# Mutational analysis of a minibinder designed against a Streptomyces AsnC-family regulator

The target is an AsnC-family transcriptional regulator from Streptomyces.

Target sequence: MAERVHVSRANAYARINRLVEDGVIRGFGARVDHERAGQGASAYITLKIVQNSWRTVREQLQALPGATHIALVSGDFDVLLLVHTPDNRALRELVLTRIQAIPEVLSTRTLLVFEETDLGPRPDRPAELA

Starting binder sequence: SNEIYLKATEEDPESVYRVIDKVKRILRELFGDLDFDLERDGDYYYLTSEKDDEELLITTEVEFYLEDDGSIEVKGVTDVKRN

Co-folded model of the target and the binder:
């Protein structure tokens, strides 16, 4: 009984800690926003892709509605993707259907976003706000 | 702020279970109908799920840590792989 949970627990803990230690994830918290004007669902998604397929995969990820940042990274995975969608149903469709339809994507890992702070553009010129 | 960072007392496991239930609800919205296992080890709670259908293998692992001040730290991932 505890043996099954120990293996699963150790794997999850090691993977999450590496992402935090590498500076990929700064913290955790569920995003619960009772005032959802202009807000929706978001997730960080790591992807493992076929070797030498980055440009092909990037093109297909760029076409995803809700994709806002795409980075080619080093480490245990190849691509870091940030998505923002209108709601959780749209996020589910993107993760379970749209991304899985990309042949060069071998696997994905969705990082639960429990809290985020959006700093936006750094205001060094107030005219950017006008 | 819209955190699920809920205060729980050390003598009130119901508070921790409210946070866990909220996370379960979020996970079901994101990944569909999941069947969860929950285990407690001291101040840690581990929520796991494995859903293996004809198209996808979906594996979820979430850790909840009850801190001394009654707050709950949550860390979790969901993996998706084609069968």
């Amino acid at each position: 009984m505890a043996e099954r949970v120990h293996v699963s627990r150790a794997n999850a803990y090691a993977r999450i800690n590496r992402l935090v230690e590498d500076g990929v994830i700064r913290g955790f918290g569920a995003r619960v926003d009772h005032e959802r004007a202009g807000q929706g669902a978001s997730a960080y998604i790591t992807l493992k892709i076929v070797q030498n397929s980055w440009r092909t995969v990037r093109e297909q990820l760029q076409a995803l509605p809700g994709a806002t940042h795409i980075a080619l990274v080093s480490g245990d995975f190849d691509v870091l993707l940030l998505v923002h969608t209108p709601d959780n149903r749209a996020l589910r469709e993107l993760v379970l259907t749209r991304i899985q339809a990309i042949p060069e994507v071998l696997s994905t890992r969705t990082l639960l976003v429990f809290e985020e702070t959006d700093l936006g553009p750094r205001p060094d010129r107030p005219a950017e706000l006008a | 702020s819209n955190e699920i960072y809920l205060k729980a007392t050390e003598e009130d496991p119901e508070s921790v279970y409210r946070v866990i239930d909220k996370v379960k609800r979020i996970l079901r919205e994101l990944f569909g109908d999941l069947d969860f296992d929950l285990e407690r080890d001291g101040d840690y709670y581990y929520l796991t799920s494995e859903k293996d259908d004809e198209e996808l293998l979906i594996t979820t692992e979430v850790e909840f840590y009850l801190e001394d001040d009654g707050s709950i730290e949550v860390k979790g991932v969901t993996d998706v792989k084609r069968n």

All structures and effects on binding are computed rather than measured, and reflect how a structure prediction model judges the interface.

## 1. Binder positions 3, 26 and 27

The variant carrying E3->R, I26->V and L27->Y far outperforms the starting design in silico and becomes the template for further mutation. In the binder's N-terminal loop, E3 lies against the like-charged target E115, whereas R3 forms a salt bridge with target E35. In the first helix, V26 grazes target N88 and L112, where I26 has no lasting contact, and Y27 keeps the contact of L27 with target L112.

The binder also repositions: its F31 reaches target L96, while its Y46, E61 and K75 leave target R9, A12 and I16. Relief of charge repulsion is a plausible contributor, but the mutations cannot be credited separately.

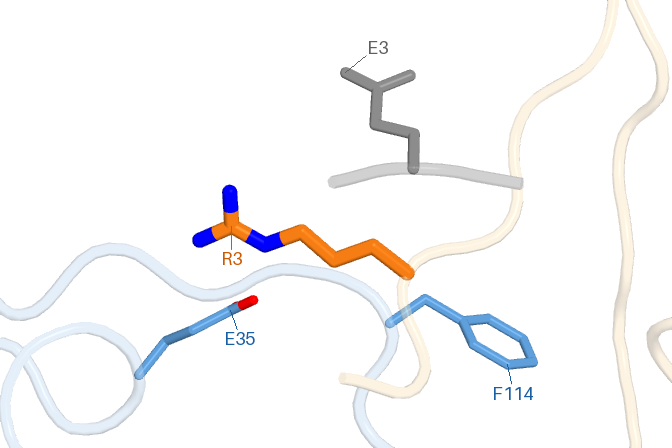
E3->R near target E35 and F114, with the old binder overlaid on the new pose, the old side chain gray, the new one orange and target residues blue. These views use one predicted model apiece and draw its polar contacts as dashes; a bond that most other predictions lack is treated as absent in the text.

## 2. Binder position 45

Y45->F leaves predicted binding about the same. Neither aromatic residue at this second-strand position maintains contact with the target, so the hydroxyl appears dispensable. The template is unchanged.

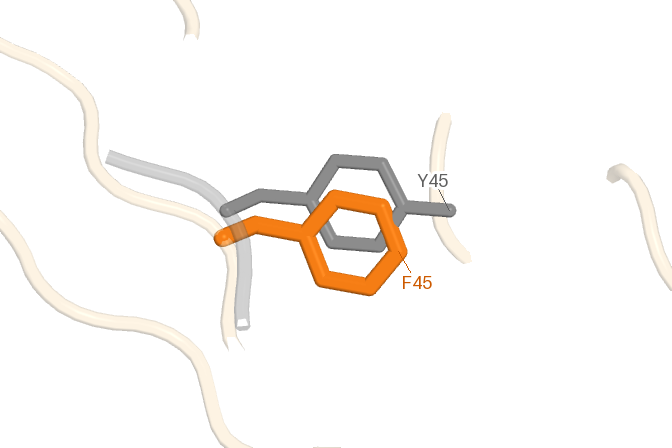
Y45->F, with no target residue close enough to draw.

## 3. Binder position 30

L30->V is predicted to stabilize the complex and is carried forward. Both side chains at this helical position rest against target N88, L91 and L112, but the neighboring binder F31 now trades target L96 for L112. The shorter valine may preserve the hydrophobic contact while letting the ring beside it settle better.

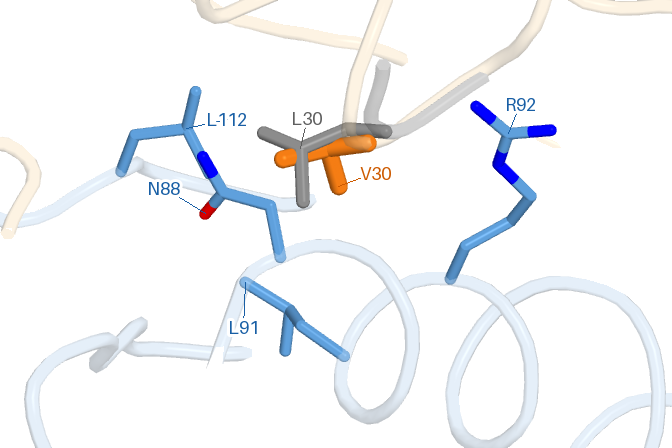
L30->V with target N88, L91, R92 and L112.

## 4. Binder positions 30, 31 and 65

Together, V30->L, F31->L and Y65->H are computed to be unfavorable and are not kept. Leucine at position 30 retains target L91 and L112 but exchanges N88 for R92, with which it makes a backbone hydrogen bond. Binder L31 meets target L96 instead of the T110 and L112 covered by F31. Position 65, in the third strand, stays off the interface. Reversing the favorable valine substitution and removing the aromatic ring could both contribute.

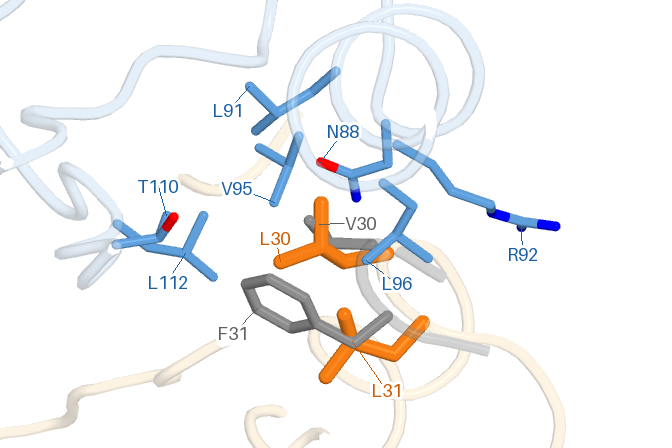
V30->L and F31->L with target N88, L91, R92, V95, L96, T110 and L112.

## 5. Binder position 74

The effect of V74->P is computed to be neutral, and the template stands. Proline in the fourth strand touches target F114 just as valine does. It lacks a backbone NH, which suggests that this position need not donate a hydrogen bond.

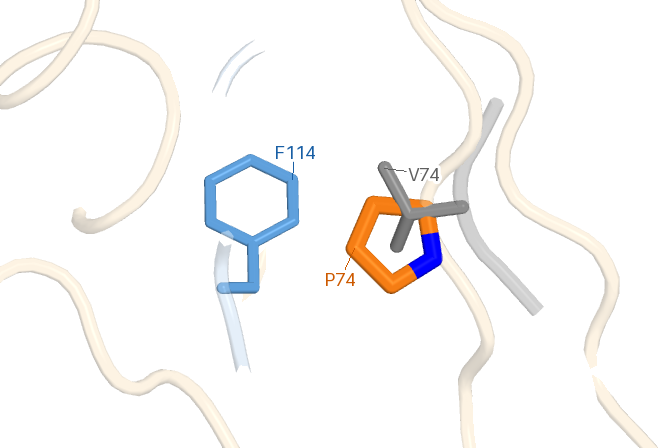
V74->P beside target F114.

## 6. Binder position 9

With T9->D, the binder is more likely to bind, by the model, and this variant becomes the template. Neither threonine nor aspartate at this loop position has a persistent target partner, so the contacts do not explain the gain.

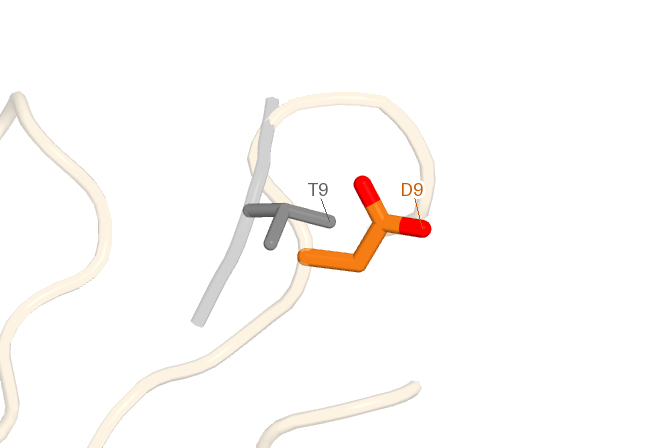
T9->D, with no target residue within drawing range.

## 7. Binder positions 3, 27 and 30

The reversions R3->E, Y27->L and V30->L are predicted to destabilize the complex strongly and are discarded. In the current template, binder R3 forms a salt bridge with target E115, while E3 finds no stable partner. Binder L27 still meets target L112, but L30 loses that residue and keeps only N88 and L91.

The binder moves, breaking the hydrogen bond from its N2 to target N88 and separating its I4 from target F114. New contacts from binder V23 and V74 to target F114, and from binder R82 to the backbone of target I102, evidently do not compensate. The result supports the earlier substitutions as a group.

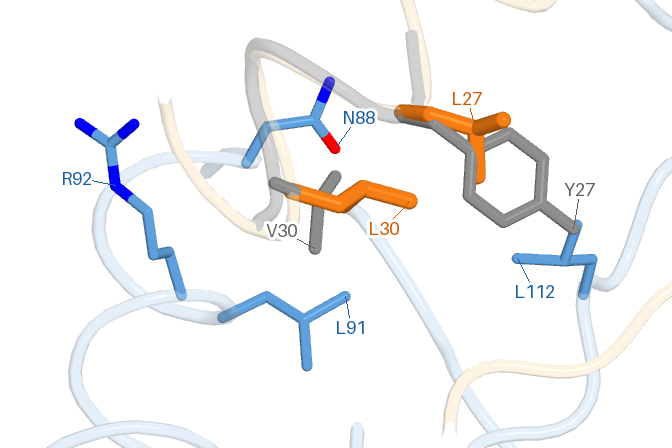
V30->L and Y27->L, overlaid in the new pose, with target N88, L91, R92 and L112.

## 8. Binder position 56

The L56->H variant underperforms in silico, so leucine stays. From the third strand, binder L56 lies against target L96 and Q100. Histidine keeps only Q100, and the nearby binder I58 also loses target L96. The more polar ring is probably a poor match for this hydrophobic spot on the target helix.

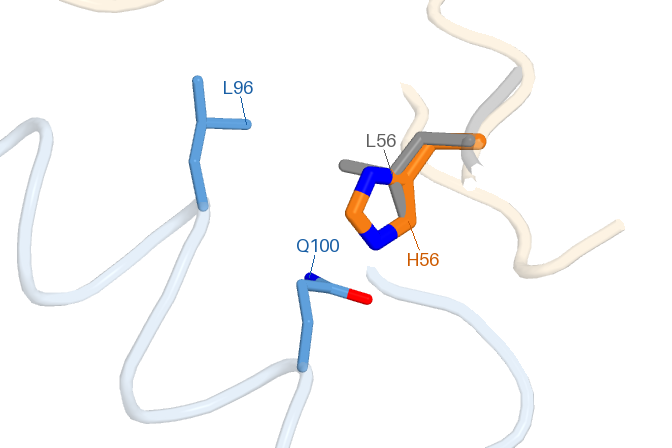
L56->H, overlaid in the new pose, with target L96 and Q100.

## 9. Binder positions 1, 4 and 29

For S1->D, I4->A and E29->M, the predicted effect is negative, and the template is retained. Binder D1 loses the glancing contacts of S1 with target E35 and G40, and A4 lacks the reach of I4 toward target F114. In the helix, M29 still touches target N88 but gives up the hydrogen bond made by glutamate.

As the binder shifts, its Y27 and V74 pick up target F114, and its N2 loses the hydrogen bond to target N88. Weaker polar anchoring and the truncated hydrophobic side chain are both possible causes.

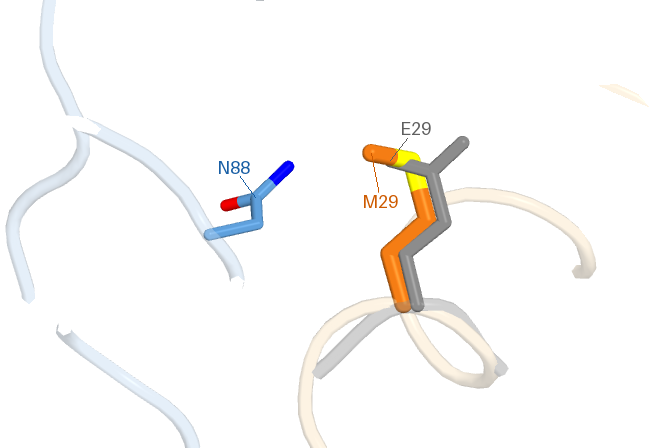
E29->M, overlaid in the new pose, beside target N88.

## 10. Binder position 51

K51->L performs on a par with the template in silico and is not adopted. This second-strand position does not engage the target with either side chain. A backbone hydrogen bond appears between binder E29 and target R92, without evident benefit.

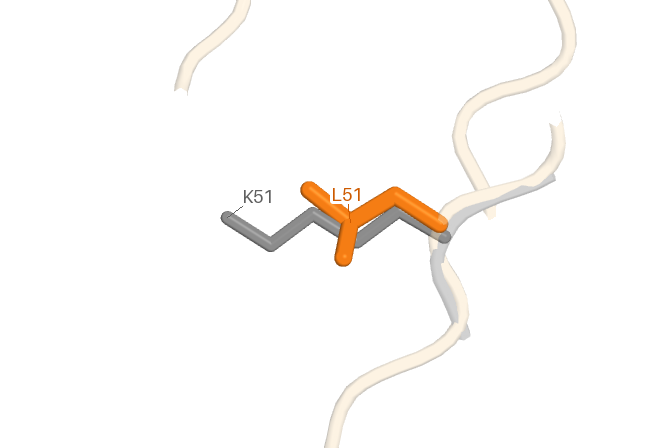
K51->L, with no target residue near enough to show.

## 11. Binder positions 4, 77 and 78

Combining I4->V, V77->A and T78->V makes the binder less likely to bind, by the model, and the template stands. The fourth strand keeps its contacts: binder A77 still meets target R109, and V78 preserves the main-chain hydrogen bond to target T110. The visible losses are N-terminal, where binder V4 no longer reaches target F114 and N2 releases target N88. This points toward position 4, although the strand mutations cannot be excluded.

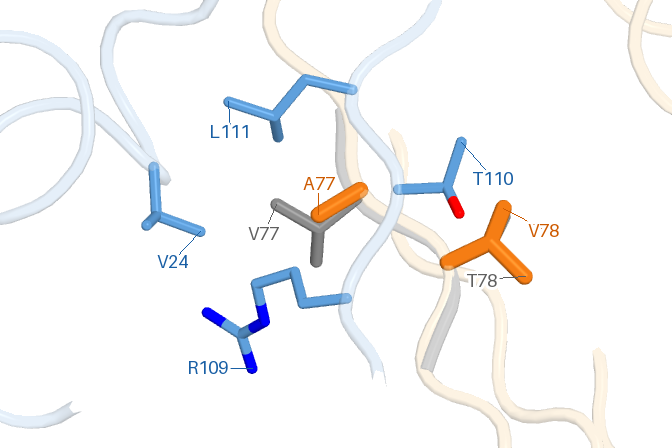
V77->A and T78->V, overlaid in the new pose, with target V24, R109, T110 and L111.

## 12. Binder position 2

N2->I is computed to be unfavorable and is dropped. The asparagine in the binder's N-terminal loop hydrogen-bonds to target N88, while isoleucine has no polar side-chain group and finds no lasting contact. The binder repositions, adding a backbone hydrogen bond between its E29 and target R92 and a contact between its V77 and target L111. This single mutation suggests that the asparagine helps hold the loop in place.

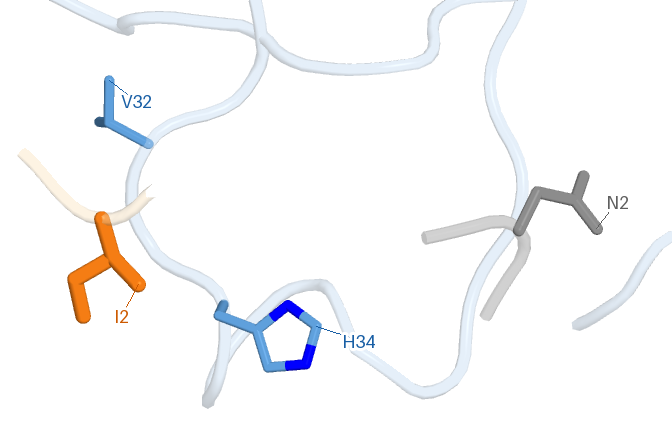
N2->I, overlaid in the new pose, with target V32 and H34.

## 13. Binder position 40

No appreciable change is predicted for R40->H, so arginine remains. Neither residue engages the target from this first-strand position. Binder R28 and E29 gain backbone hydrogen bonds with target R92, which again bring no clear advantage.

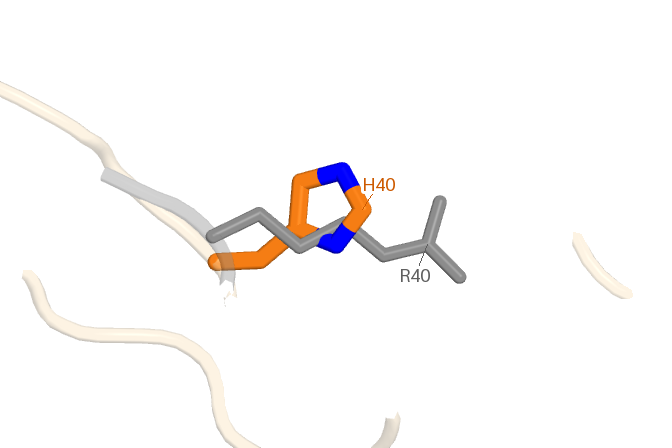
R40->H, with no target residue close enough to appear.

## 14. Binder positions 32, 58 and 78

The variant with G32->N, I58->V and T78->E underperforms by a wide margin in silico and is set aside. Binder loop position 32 only brushes target R92 with either residue. Shortening I58 to valine reduces its packing against target L96 to a marginal contact. Binder E78 keeps the main-chain bond to target T110, but introduces a charge along the paired strands.

The binder shifts, bringing its V74 to target F114. Poorer coverage of target L96, the added charge and the loss of glycine's flexibility are all candidate explanations.

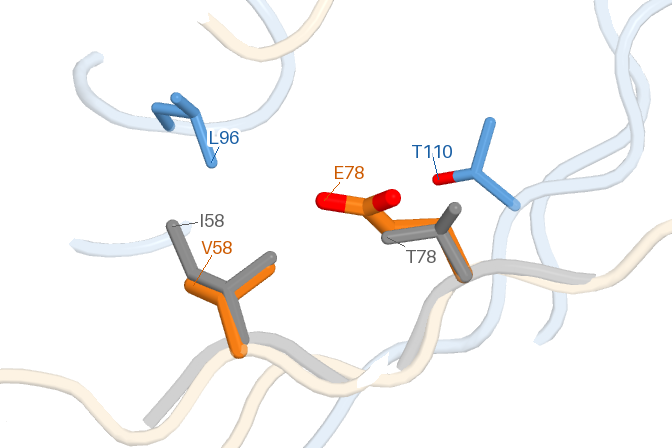
T78->E and I58->V, overlaid in the new pose, with target L96 and T110.

## 15. Binder position 3

R3->F is computed to be roughly neutral, and the template keeps arginine. Phenylalanine gives up the salt bridge with target E115, instead lying against that residue and forming a main-chain hydrogen bond with target F114. Binder R28 and E29 also add backbone bonds with target R92. A positive charge therefore seems unnecessary at position 3 when other contacts replace it.

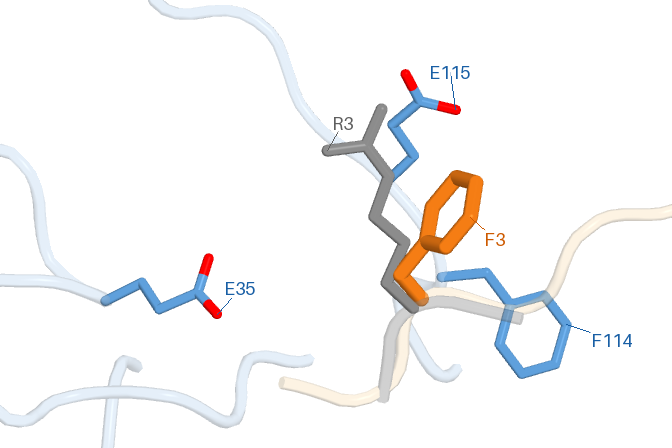
R3->F with target E35, F114 and E115.

## 16. Binder position 31

F31->V is predicted to destabilize the complex and is not carried forward. The ring of binder F31 rests on target T110 and L112, whereas valine only skims target R92 and L96. Binder V74 gains a contact with target F114, apparently too little to compensate. Since leucine at position 31 also fails to reach T110 and L112, this surface probably needs a larger side chain.

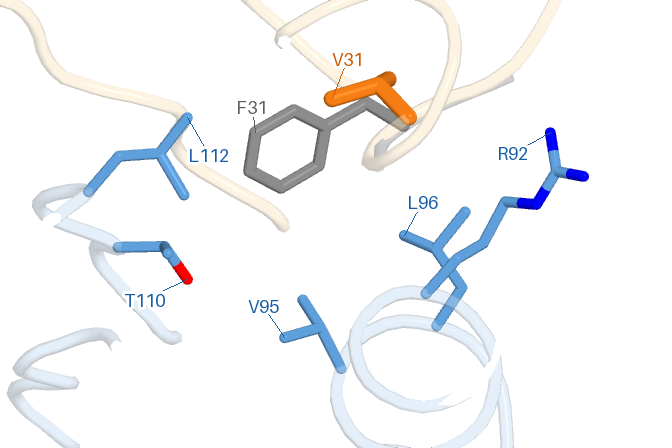
F31->V with target R92, V95, L96, T110 and L112.

## 17. Binder position 79

Predicted binding is essentially unaffected by D79->E, and the template is kept. Both acidic residues in the fourth strand lie against target R109 and form a salt bridge with it, while binder V77 adds a contact with target L111. The flexible arginine presumably accommodates either length.

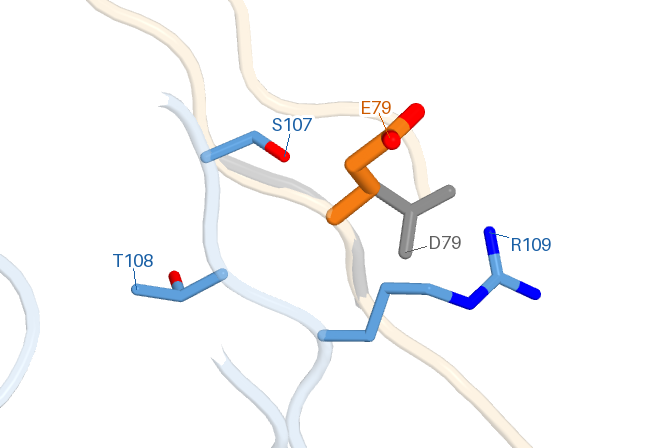
D79->E with target S107, T108 and R109.

## 18. Binder position 3

The R3->Y variant roughly matches the template in silico and does not replace it. Like phenylalanine, tyrosine exchanges the salt bridge for packing against target E115 and a main-chain hydrogen bond with target F114. Binder V23 and V74 also reach target F114. The tolerance of arginine and both aromatics suggests that avoiding a negative charge matters more here than supplying a positive one, although glutamate is never changed in isolation.

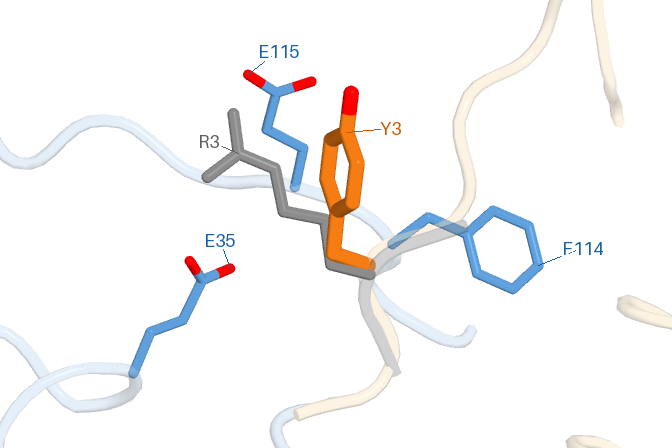
R3->Y with target E35, F114 and E115.

## 19. Binder positions 4, 29 and 81

The predicted effect of I4->P, E29->R and K81->P is strongly negative, and the mutations are not kept. Binder P4 loses target F114. Binder R29 still touches target N88, but lacks glutamate's hydrogen bond and brings a positive charge close to target R36. In the fourth strand, K81 lies against target S107, whereas P81 only grazes L106 and S107 and may distort the backbone.

The binder moves, losing the links from its N2, L56 and R82 to target N88, Q100 and P103, respectively. Its V26 and F31 gain target F114 and L96. With disruption this widespread, no single mutation can be held responsible.

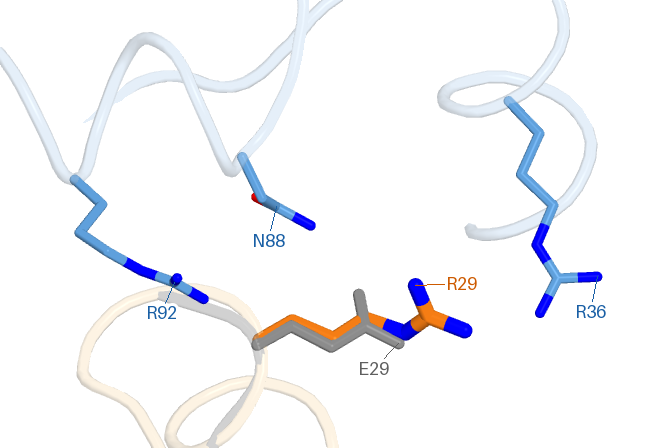
E29->R, overlaid in the new pose, with target R36, N88 and R92.

## What the predictions favor

The best design is variant 6, which carries E3->R, T9->D, I26->V, L27->Y and L30->V. It far outperforms the starting design in silico, and its interface is predicted with confidence.

Final binder sequence: SNRIYLKADEEDPESVYRVIDKVKRVYREVFGDLDFDLERDGDYYYLTSEKDDEELLITTEVEFYLEDDGSIEVKGVTDVKRN

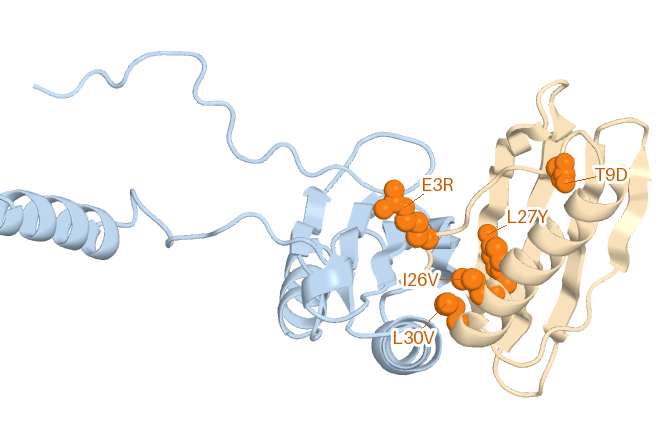
The final complex, with the target pale blue, the binder pale orange and side chains that differ from the start as orange spheres.

The predictions favor a binder that pairs a strand with the target and surrounds it with well-fitted hydrophobic side chains. Binder T78 and V80 make main-chain hydrogen bonds to target T110 and T108, and binder R82 bonds to the backbone of target Q100, P103 and V105. Either aspartate or glutamate at binder position 79 complements target R109.

Binder Y27, V30 and F31 cover target L112 and its surroundings, with valine preferred over leucine at position 30 and the aromatic ring over valine at 31. Binder L56, I58 and V80 cover target L96, and binder I4 reaches target F114. Target N88 takes hydrogen bonds from binder N2 and E29, while binder position 3 accepts arginine or an aromatic residue beside target E115.

Single mutations argue against isoleucine at binder position 2, histidine at 56 and valine at 31. Combined mutations suggest, less firmly, avoiding an acid at position 3, smaller side chains at 4 and 58, replacement of E29, glutamate at 78 and proline at 81. Away from the interface, the substitutions at binder positions 40, 45 and 51 are predicted to matter little, while aspartate at position 9 is favored for reasons the contacts do not reveal.